Interviewer: The target is the ParE toxin of an archaeal parDE type II toxin-antitoxin system: MTNYKVLVSQTAAKELRVLEKSLQDRIKERLRGLSKDPINSTGRLDVKKLSGTGRNYSRLMVGDYRVIFFVDGMKIKVVRIAKRSDVYSWLD

The starting nanobody, numbered sequentially along its chain, is: QVQLQESGGGLVQAGGSLRLSCAASGTIRSILYTGWYRQAPGKERELVAGINMNGRTYYADSVKGRFTISRDNAKNTVYLQMNSLKPEDTAVYYCAVLALGPDYPDWLELYWGQGTQVTVSS

Computed backbone of the complex, before any changes:
């Protein structure tokens, strides 16, 4: 299987670094899994498409946080990592 | 173009020591984080140790006091010194790096290595 590159915006990287260490590790490991199965064909990851955004964003849930990303070619681009309420505010 | 090369794995008797290396090849401009992970057969991958760009370290409770993570910034290499090895340390050990890569100047990349086998016999 072809692995996708995982790219993280500088904003998302800052958001990741302020989280509890265990949550940071869970997010990184979930992103490794996503890189091997970017369409989530196995259903093992908590991924949903976000409708109404005008771009094909998806979110990966980890605890109370949403990892907002989109797929561009063979790349997964993580744009934000934020609590559910904060993500709602940005996407509206 | 950027590859992580793990080395230093092998077969060792309980109580022995190994030193793992994770060297990044290619043009990496800035490493923000390096972590060592391990995965035993039938188990989930777990973080063993990590080091941030400012030198702050992390260790899993199961290895605290026995494992030491360090880095050599001149060589873009991170080391995991593993002392007092136990059979339960048997696993494939992986490094992962979050860094500015050469191809996407405004993006950080997560890189994962291929893994190196550590086997500790009783």
């Amino acid at each position: 299987m072809t692995n996708y590159k995982v790219l993280v915006s500088q904003t998302a990287a800052k958001e990741l670094r302020v989280l509890e260490k265990s949550l940071q590790d869970r997010i990184k490991e979930r992103l490794r899994g996503l890189s091997k199965d970017p369409i989530n064909s196995t259903g093992r990851l908590d991924v949903k498409k976000l409708s109404g955004t005008g771009r094909n964003y998806s979110r990966l849930m980890v605890g109370d946080y949403r990892v907002i990303f989109f797929v561009d070619g063979m790349k997964i681009k993580v744009v934000r990592i934020a609590k559910r309420s904060d993500v709602y505010s940005w996407l509206d | 173009q950027v590859q992580l090369q793990e080395s230093g794995g092998g077969l060792v008797q309980a109580g022995g020591s190994l030193r793992l290396s994770c060297a990044a090849s290619g043009t990496i401009r800035s490493i923000l984080y390096t972590g060592w992970y391990r995965q035993a057969p039938g188990k989930e991958r777990e973080l063993v140790a990590g080091i941030n760009m400012n030198g702050r370290t992390y260790y899993a409770d199961s290895v605290k006091g026995r494992f030491t993570i360090s880095r050599d910034n001149a060589k873009n290499t991170v080391y995991l010194q593993m002392n007092s090895l136990k059979p339960e340390d048997t696993a494939v050990y992986y490094c992962a790096v979050l860094a500015l890569g050469p191809d996407y100047p405004d993006w950080l990349e997560l890189y994962w290595g291929q893994g190196t086998q550590v086997t500790v016999s009783s």

Designer: Every structure and effect here is computed, by comparing predicted interfaces, and none is measured.

Interviewer: The first trial is Leu108Tyr + Leu110Arg in CDR3. These leucines pack against the target's Val8 and Val6, respectively, and form backbone hydrogen bonds with them. What happens?

Designer: Predicted affinity falls, and the variant has no reliable pose. Arginine may suit the nonpolar surface around Val6 poorly, but the two mutations aren't separated. The starting design remains the incumbent, the best so far.

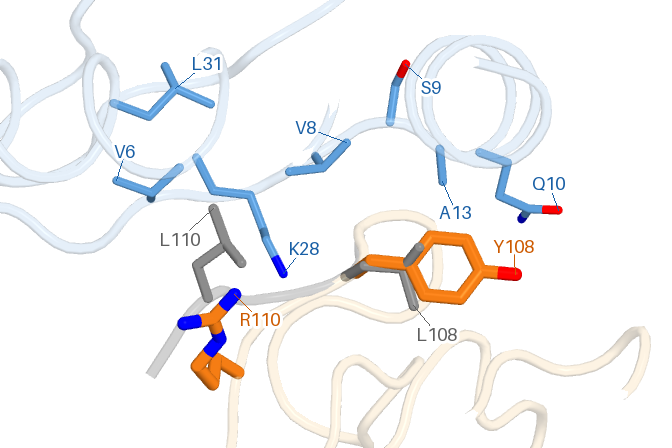
Leu108Tyr + Leu110Arg near the target's Val6 and Val8, with old side chains gray, new ones orange and target residues blue. The close-ups each come from a single predicted structure, whose polar contacts are dashed; some don't hold up in repeat predictions, and the text doesn't count them.

Interviewer: The binder's Tyr58, in CDR2, rests against the target's Lys21. What about Tyr58Phe?

Designer: It lowers predicted affinity and leaves the binding mode uncertain. Only a hydroxyl is removed, so a polar group may be useful beside that lysine. Tyrosine stays.

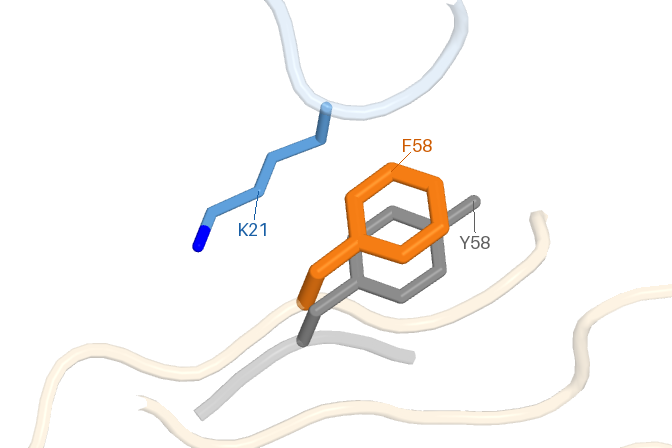
Tyr58Phe beside the target's Lys21.

Interviewer: In CDR1, Leu32 just grazes the target's Arg17. How does Leu32Phe fare?

Designer: Predicted affinity falls, so leucine stays. Without a dependable pose, there are no contacts to explain why.

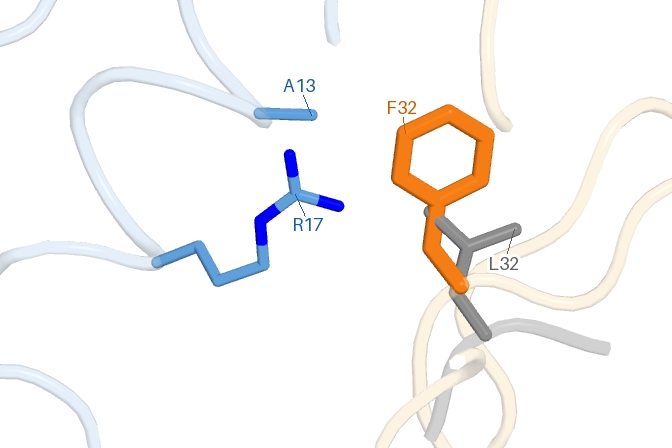
Leu32Phe near the target's Ala13 and Arg17.

Interviewer: Its neighbor Tyr33 packs against Lys28 on a target helix. What does Tyr33Asn do?

Designer: Predicted affinity rises, giving a new incumbent. Asn33 only brushes the target's Lys21, Gln24 and Lys28, and the binder's Leu108 loses its packing on Val8. The contacts don't account for the gain, though a small amide may suit this polar patch better than a bulky ring.

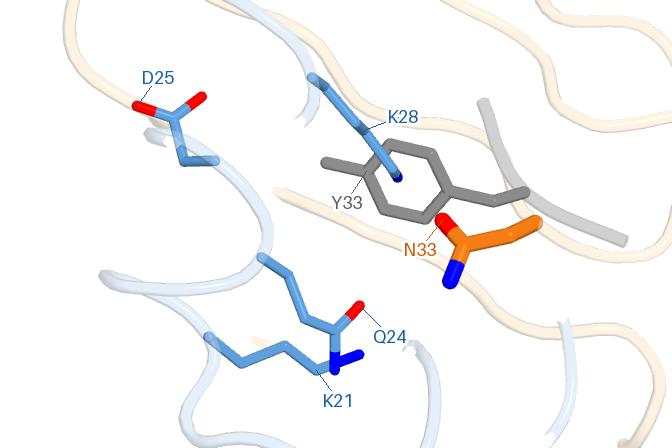
Tyr33Asn with the target's Lys21, Gln24, Asp25 and Lys28.

Interviewer: Next is Met53Asp in CDR2, where the methionine makes no consistent contact with the target.

Designer: Predicted affinity rises again, and Asp53 is carried forward. It has no stable contact either, although the binder's Leu108 now packs on the target's Gln10. A negative charge might complement the target's many basic residues, but that is an inference.

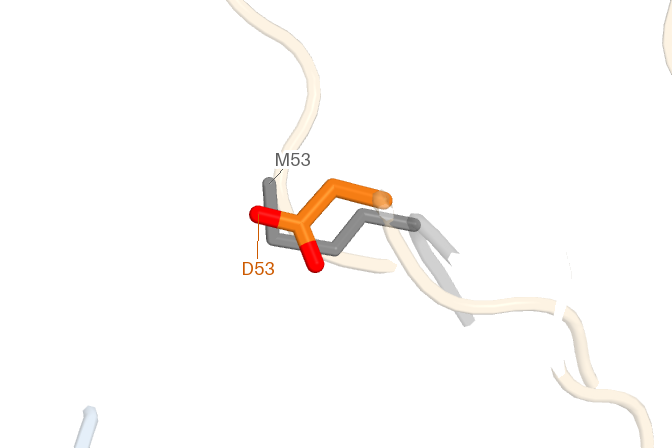
Met53Asp, with no target residue close enough to draw.

Interviewer: Tyr104 in CDR3 lies against Leu7 and Lys75 on the target's strands. And with Tyr104Arg?

Designer: There is a large fall in predicted affinity, so the incumbent stands. Arg104 finds no lasting contact, and the binder's Asp103 loses its salt bridge to the target's Lys5. A positive side chain is probably unwelcome among these lysines, where a ring could cover nonpolar surface.

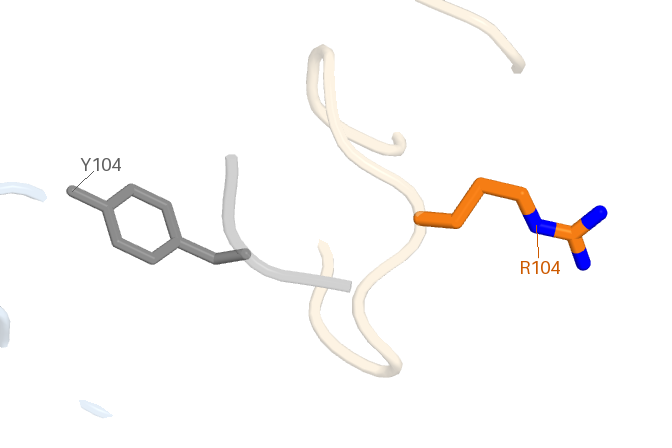
Tyr104Arg, with the old binder laid onto the new pose and no target residue close enough to draw.

Interviewer: Also in CDR3, Glu109 packs against the target's Lys5 and Leu7. What comes of Glu109Tyr?

Designer: Predicted affinity falls sharply, and no convincing pose emerges. Losing the negative charge next to Lys5 is a plausible cause. Glutamate stays.

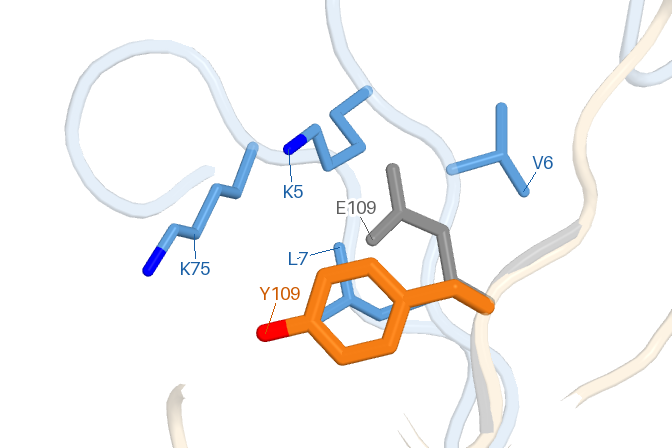
Glu109Tyr near the target's Lys5, Val6, Leu7 and Lys75.

Interviewer: Now take Leu108Phe + Leu110Val. Besides their backbone bonds, Leu108 packs on the target's Gln10 and Ala13, and Leu110 on Val6 and Lys28.

Designer: The pair is rejected, with a steep fall in predicted affinity and no trustworthy pose. Valine is shorter and branches close to the backbone, so it might not fill the leucine's place, but the phenylalanine could also be responsible.

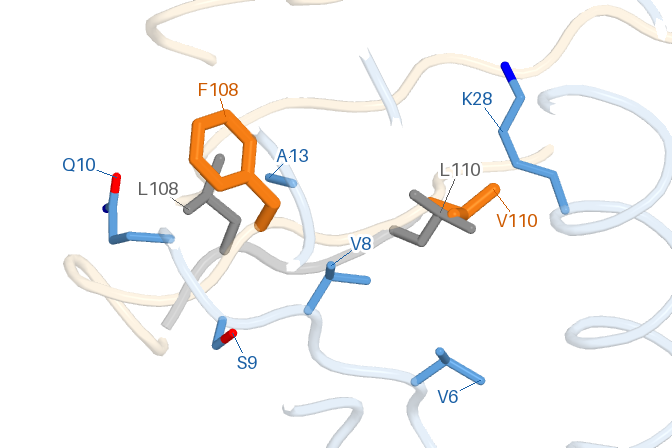
Leu108Phe + Leu110Val near the target's Val6, Val8, Gln10, Ala13 and Lys28.

Interviewer: What about Asp106Gly + Leu108Tyr? Asp106 in CDR3 hardly reaches the target's Gln10, while Leu108 bonds to the Val8 backbone and packs on Gln10 and Ala13.

Designer: Predicted affinity rises, and this becomes the incumbent. Tyr108 keeps those contacts and adds packing on Val8, while Gly106 still only skims Gln10. The binder's Leu32 gains contact with the target's Ala13, though its Asp103 loses the bridge to Lys5. The ring may fill the space between strand and helix, and glycine may ease the loop's turn, but the credit belongs to the pair. Tyrosine can evidently fit at 108, which casts more suspicion on Arg110 in the first trial.

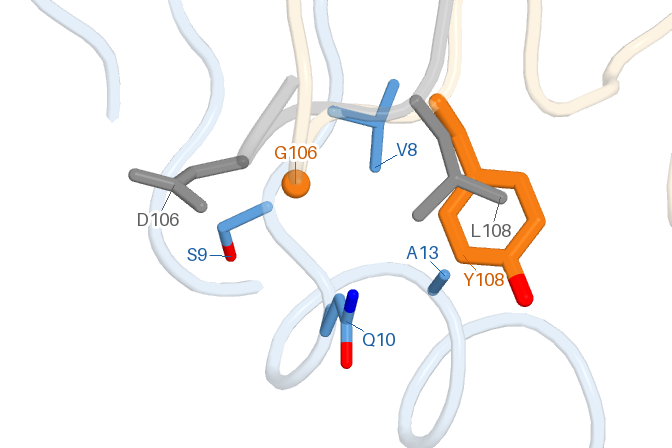
Asp106Gly + Leu108Tyr beside the target's Val8, Ser9, Gln10 and Ala13.

Interviewer: Leu98Val + Trp107Val changes two CDR3 residues. Leu98 touches the target's Val8, and Trp107 spans Leu7, Val8, Ser9 and Lys77. The result?

Designer: Predicted affinity falls a long way, the pose is unresolved, and the incumbent holds. Both side chains shrink, so lost nonpolar coverage is a likely cause, without either being singled out.

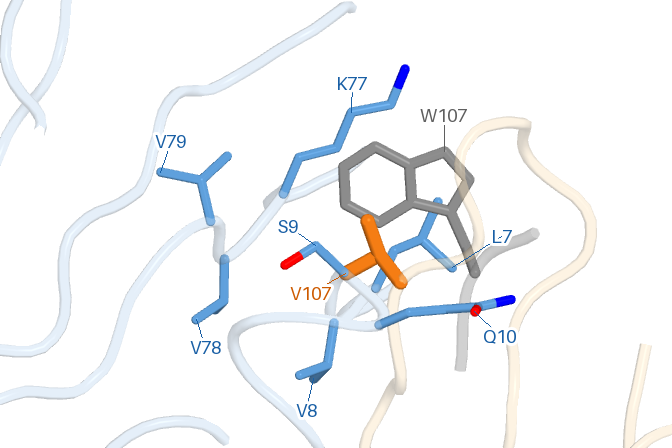
Trp107Val near the target's Leu7, Val8, Ser9 and Lys77, with the variant laid onto the earlier design's pose.

Interviewer: Asn52 in CDR2 lightly touches the target's Lys21 and Gln24. Does Asn52Asp matter?

Designer: Predicted affinity is essentially unchanged, so asparagine stays. Asp52 merely grazes Lys21 and forms no salt bridge. An acid near a lysine apparently isn't enough by itself.

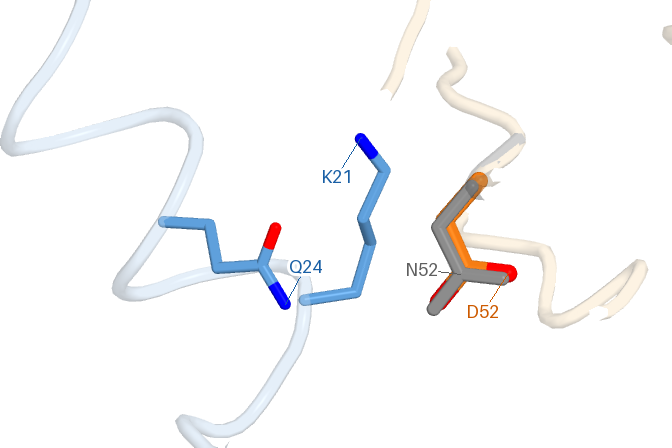
Asn52Asp near the target's Lys21 and Gln24.

Interviewer: Then comes Trp107Tyr + Tyr108Ser. Trp107 covers the target's Leu7 through Ser9 and Lys77, and Tyr108 packs on Val8, Gln10 and Ala13.

Designer: The fall in predicted affinity is large, and neither mutation is kept. Tyr107 touches the same residues as tryptophan, but Ser108 retains only the backbone bond to Val8, and the binder's Leu32 comes away from Ala13 and Arg17. New contacts don't compensate, among them a salt bridge from the binder's Arg45 to the target's Glu29 and a backbone bond from Gly106 to Gln10. Lost packing at 108 seems a likely cause, though the smaller ring at 107 may contribute.

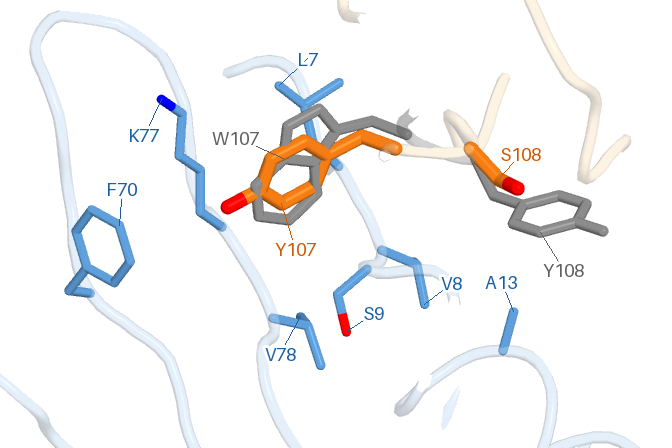
Trp107Tyr + Tyr108Ser with the target's Leu7, Val8, Ser9, Ala13 and Lys77.

Interviewer: And Trp107Ala alone, at that same patch of Leu7, Val8, Ser9 and Lys77?

Designer: Predicted affinity falls heavily, with no credible pose. This trial isolates the tryptophan, and suggests that its broad ring anchors CDR3 across the target's strands. It stays.

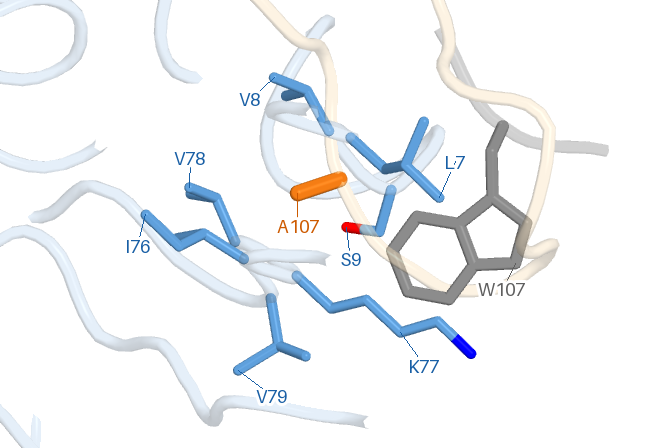
Trp107Ala near the target's Leu7, Val8, Ser9 and Lys77, with the variant laid onto the earlier design's pose.

Interviewer: Next is Ile51Ala + Glu109Tyr. Ile51 in CDR2 brushes the target's Lys21. In this incumbent, Glu109 forms a salt bridge with Lys5 and packs on Leu7.

Designer: Predicted affinity falls, so the pair is dropped. Ala51 has no regular contact. Tyr109 packs on Lys5 and Leu7 but cannot make the salt bridge, and the binder's Tyr104 and Tyr108 lose packing on Lys5 and Val8, respectively. That fits a need for charge at 109, though Ala51 may share the blame.

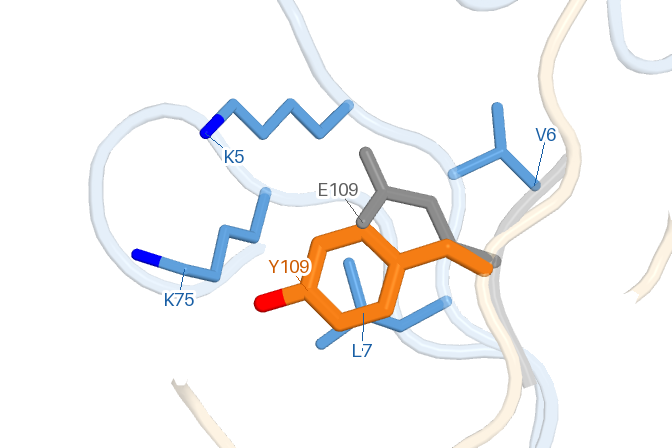
Glu109Tyr beside the target's Lys5, Val6, Leu7 and Lys75.

Interviewer: How does Glu109Val do in place of that bridge to Lys5 and contact with Leu7?

Designer: It brings a large fall in predicted affinity and no well-defined pose. Valine offers neither charge nor a hydrogen-bonding side chain to the lysine, which may be why. The incumbent stands.

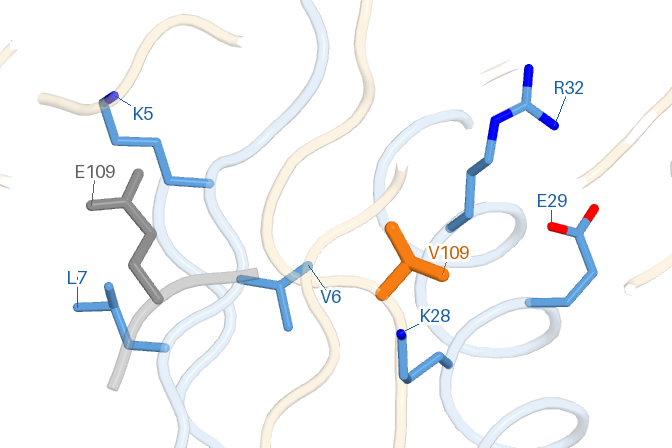
Glu109Val near the target's Lys5, Val6 and Leu7, with the variant laid onto the earlier design's pose.

Interviewer: And Glu109Asn, facing the same two target residues?

Designer: Predicted affinity falls, though less than with valine. Asn109 hydrogen-bonds to Lys5 and packs on Lys5 and Leu7, and the binder's Tyr37 gains contact with the target's Asp25. A neutral hydrogen bond seems only a partial substitute for the charge pair, so glutamate stays.

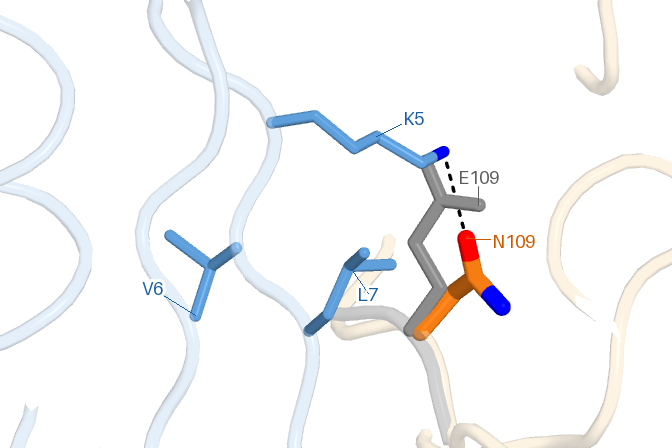
Glu109Asn beside the target's Lys5, Val6 and Leu7.

Interviewer: Consider Tyr58His + Tyr104Phe. Tyr58 packs on the target's Lys21 and Ser22, and Tyr104 on Lys5, Leu7 and Lys75.

Designer: Predicted affinity holds about level, and the incumbent is retained. His58 keeps Lys21 but not Ser22, and Phe104 keeps all of the tyrosine's partners. The binder's Leu32 and Leu98 lose packing on Ala13 and Val8, respectively. Unless the mutations offset each other, the ring matters more than the hydroxyl at 104, and another polar ring can serve at 58.

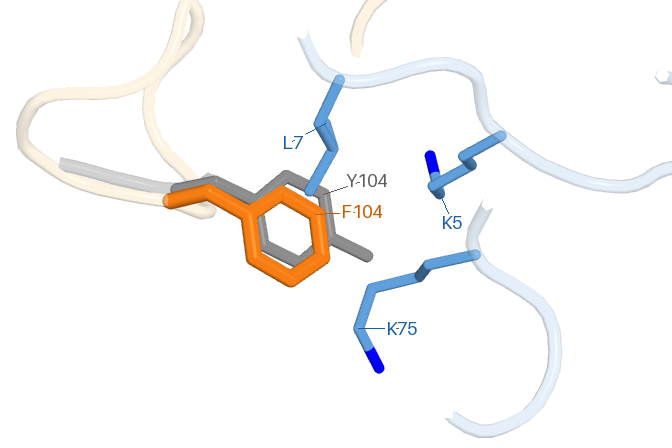
Tyr104Phe against the target's Lys5, Leu7 and Lys75.

Interviewer: What about Leu98Phe + Gly101Ser in CDR3? Leu98 packs on the target's Val8, and Gly101 has no consistent contact.

Designer: Predicted affinity rises, making this the incumbent. Phe98 reaches Ala13 and Leu16 as well as Val8, while Ser101 just touches Leu7. The binder's Tyr37 gains packing on Asp25, Arg45 a salt bridge to Glu29, and Tyr58 a hydrogen bond to Lys21, although Leu32 loses Ala13. The larger ring plausibly fills a nonpolar hollow between strand and helix, but serine's share is unknown.

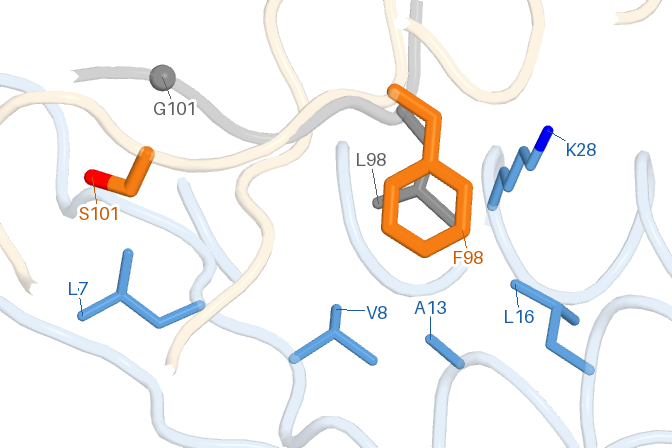
Leu98Phe + Gly101Ser with the target's Leu7, Val8, Ala13, Leu16 and Lys28.

Interviewer: Now Leu32Phe + Tyr104His. Leu32 packs on the target's Arg17, and Tyr104 still covers Lys5, Leu7 and Lys75.

Designer: Predicted affinity falls sharply, and the pair is discarded. Phe32 spreads over Ala13, Leu16 and Arg17, and His104 keeps the tyrosine's contacts. The binder's Asp103 regains its bridge to Lys5, and Tyr37 and Phe98 reach Lys28. However, Phe98 loses Ala13, and the Arg45 salt bridge and Tyr58 hydrogen bond disappear. The two phenylalanines may compete for space, but Leu32Phe also lowered predicted affinity before Phe98 was present, and histidine's part isn't isolated.

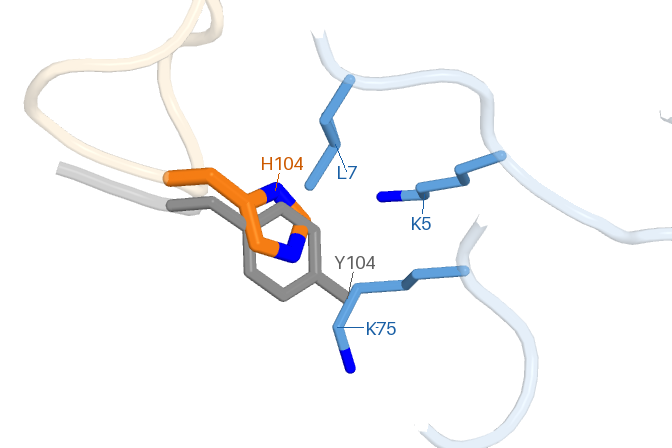
Tyr104His against the target's Lys5, Leu7 and Lys75.

Interviewer: Which design comes out best overall?

Designer: The one carrying Tyr33Asn + Met53Asp + Leu98Phe + Gly101Ser + Asp106Gly + Leu108Tyr. Its predicted affinity is far above that of the start, and its interface is modelled with confidence. The sequence is: QVQLQESGGGLVQAGGSLRLSCAASGTIRSILNTGWYRQAPGKERELVAGINDNGRTYYADSVKGRFTISRDNAKNTVYLQMNSLKPEDTAVYYCAVFALSPDYPGWYELYWGQGTQVTVSS

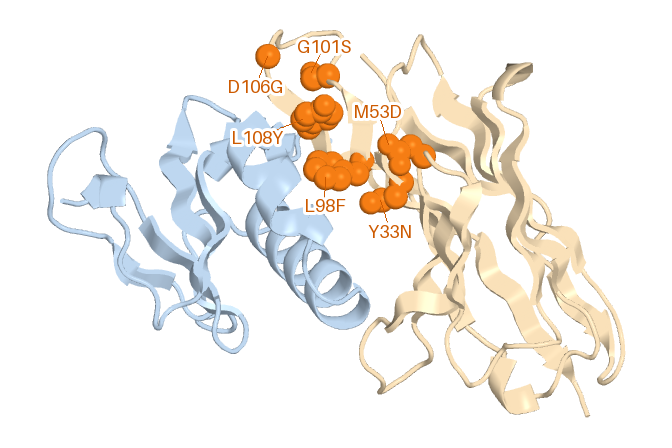
The whole final complex, with the target pale blue, the binder pale orange and side chains that differ from the start as orange spheres.

Interviewer: So what does this target want from a binder?

Designer: The predictions favor a CDR3 that pairs with the target's strand, through backbone bonds from 108 to Val8 and from 110 to Val6, with large side chains packed around it. That means tryptophan at 107, tyrosine or perhaps phenylalanine at 104, and glutamate at 109 for the target's Lys5. Phe98 and Tyr108 cover the surface between strand and helix, though each was adopted with a partner mutation. The binder's Leu110 and framework Trp112 cover the target's Val6 and Leu31.

Along the target's helices, polar partners are favored. In the final model, the binder's Asn33 hydrogen-bonds to Lys28, Tyr37 to Asp25 and Tyr58 to Lys21, while Asp53 forms a salt bridge with Arg17 and Arg45 with Glu29.

The predictions argue against shrinking Trp107, removing the charge at 109, placing arginine at 104, or putting phenylalanine at 32 or 58. Replacing Leu110 also looks risky, although it was only changed alongside position 108.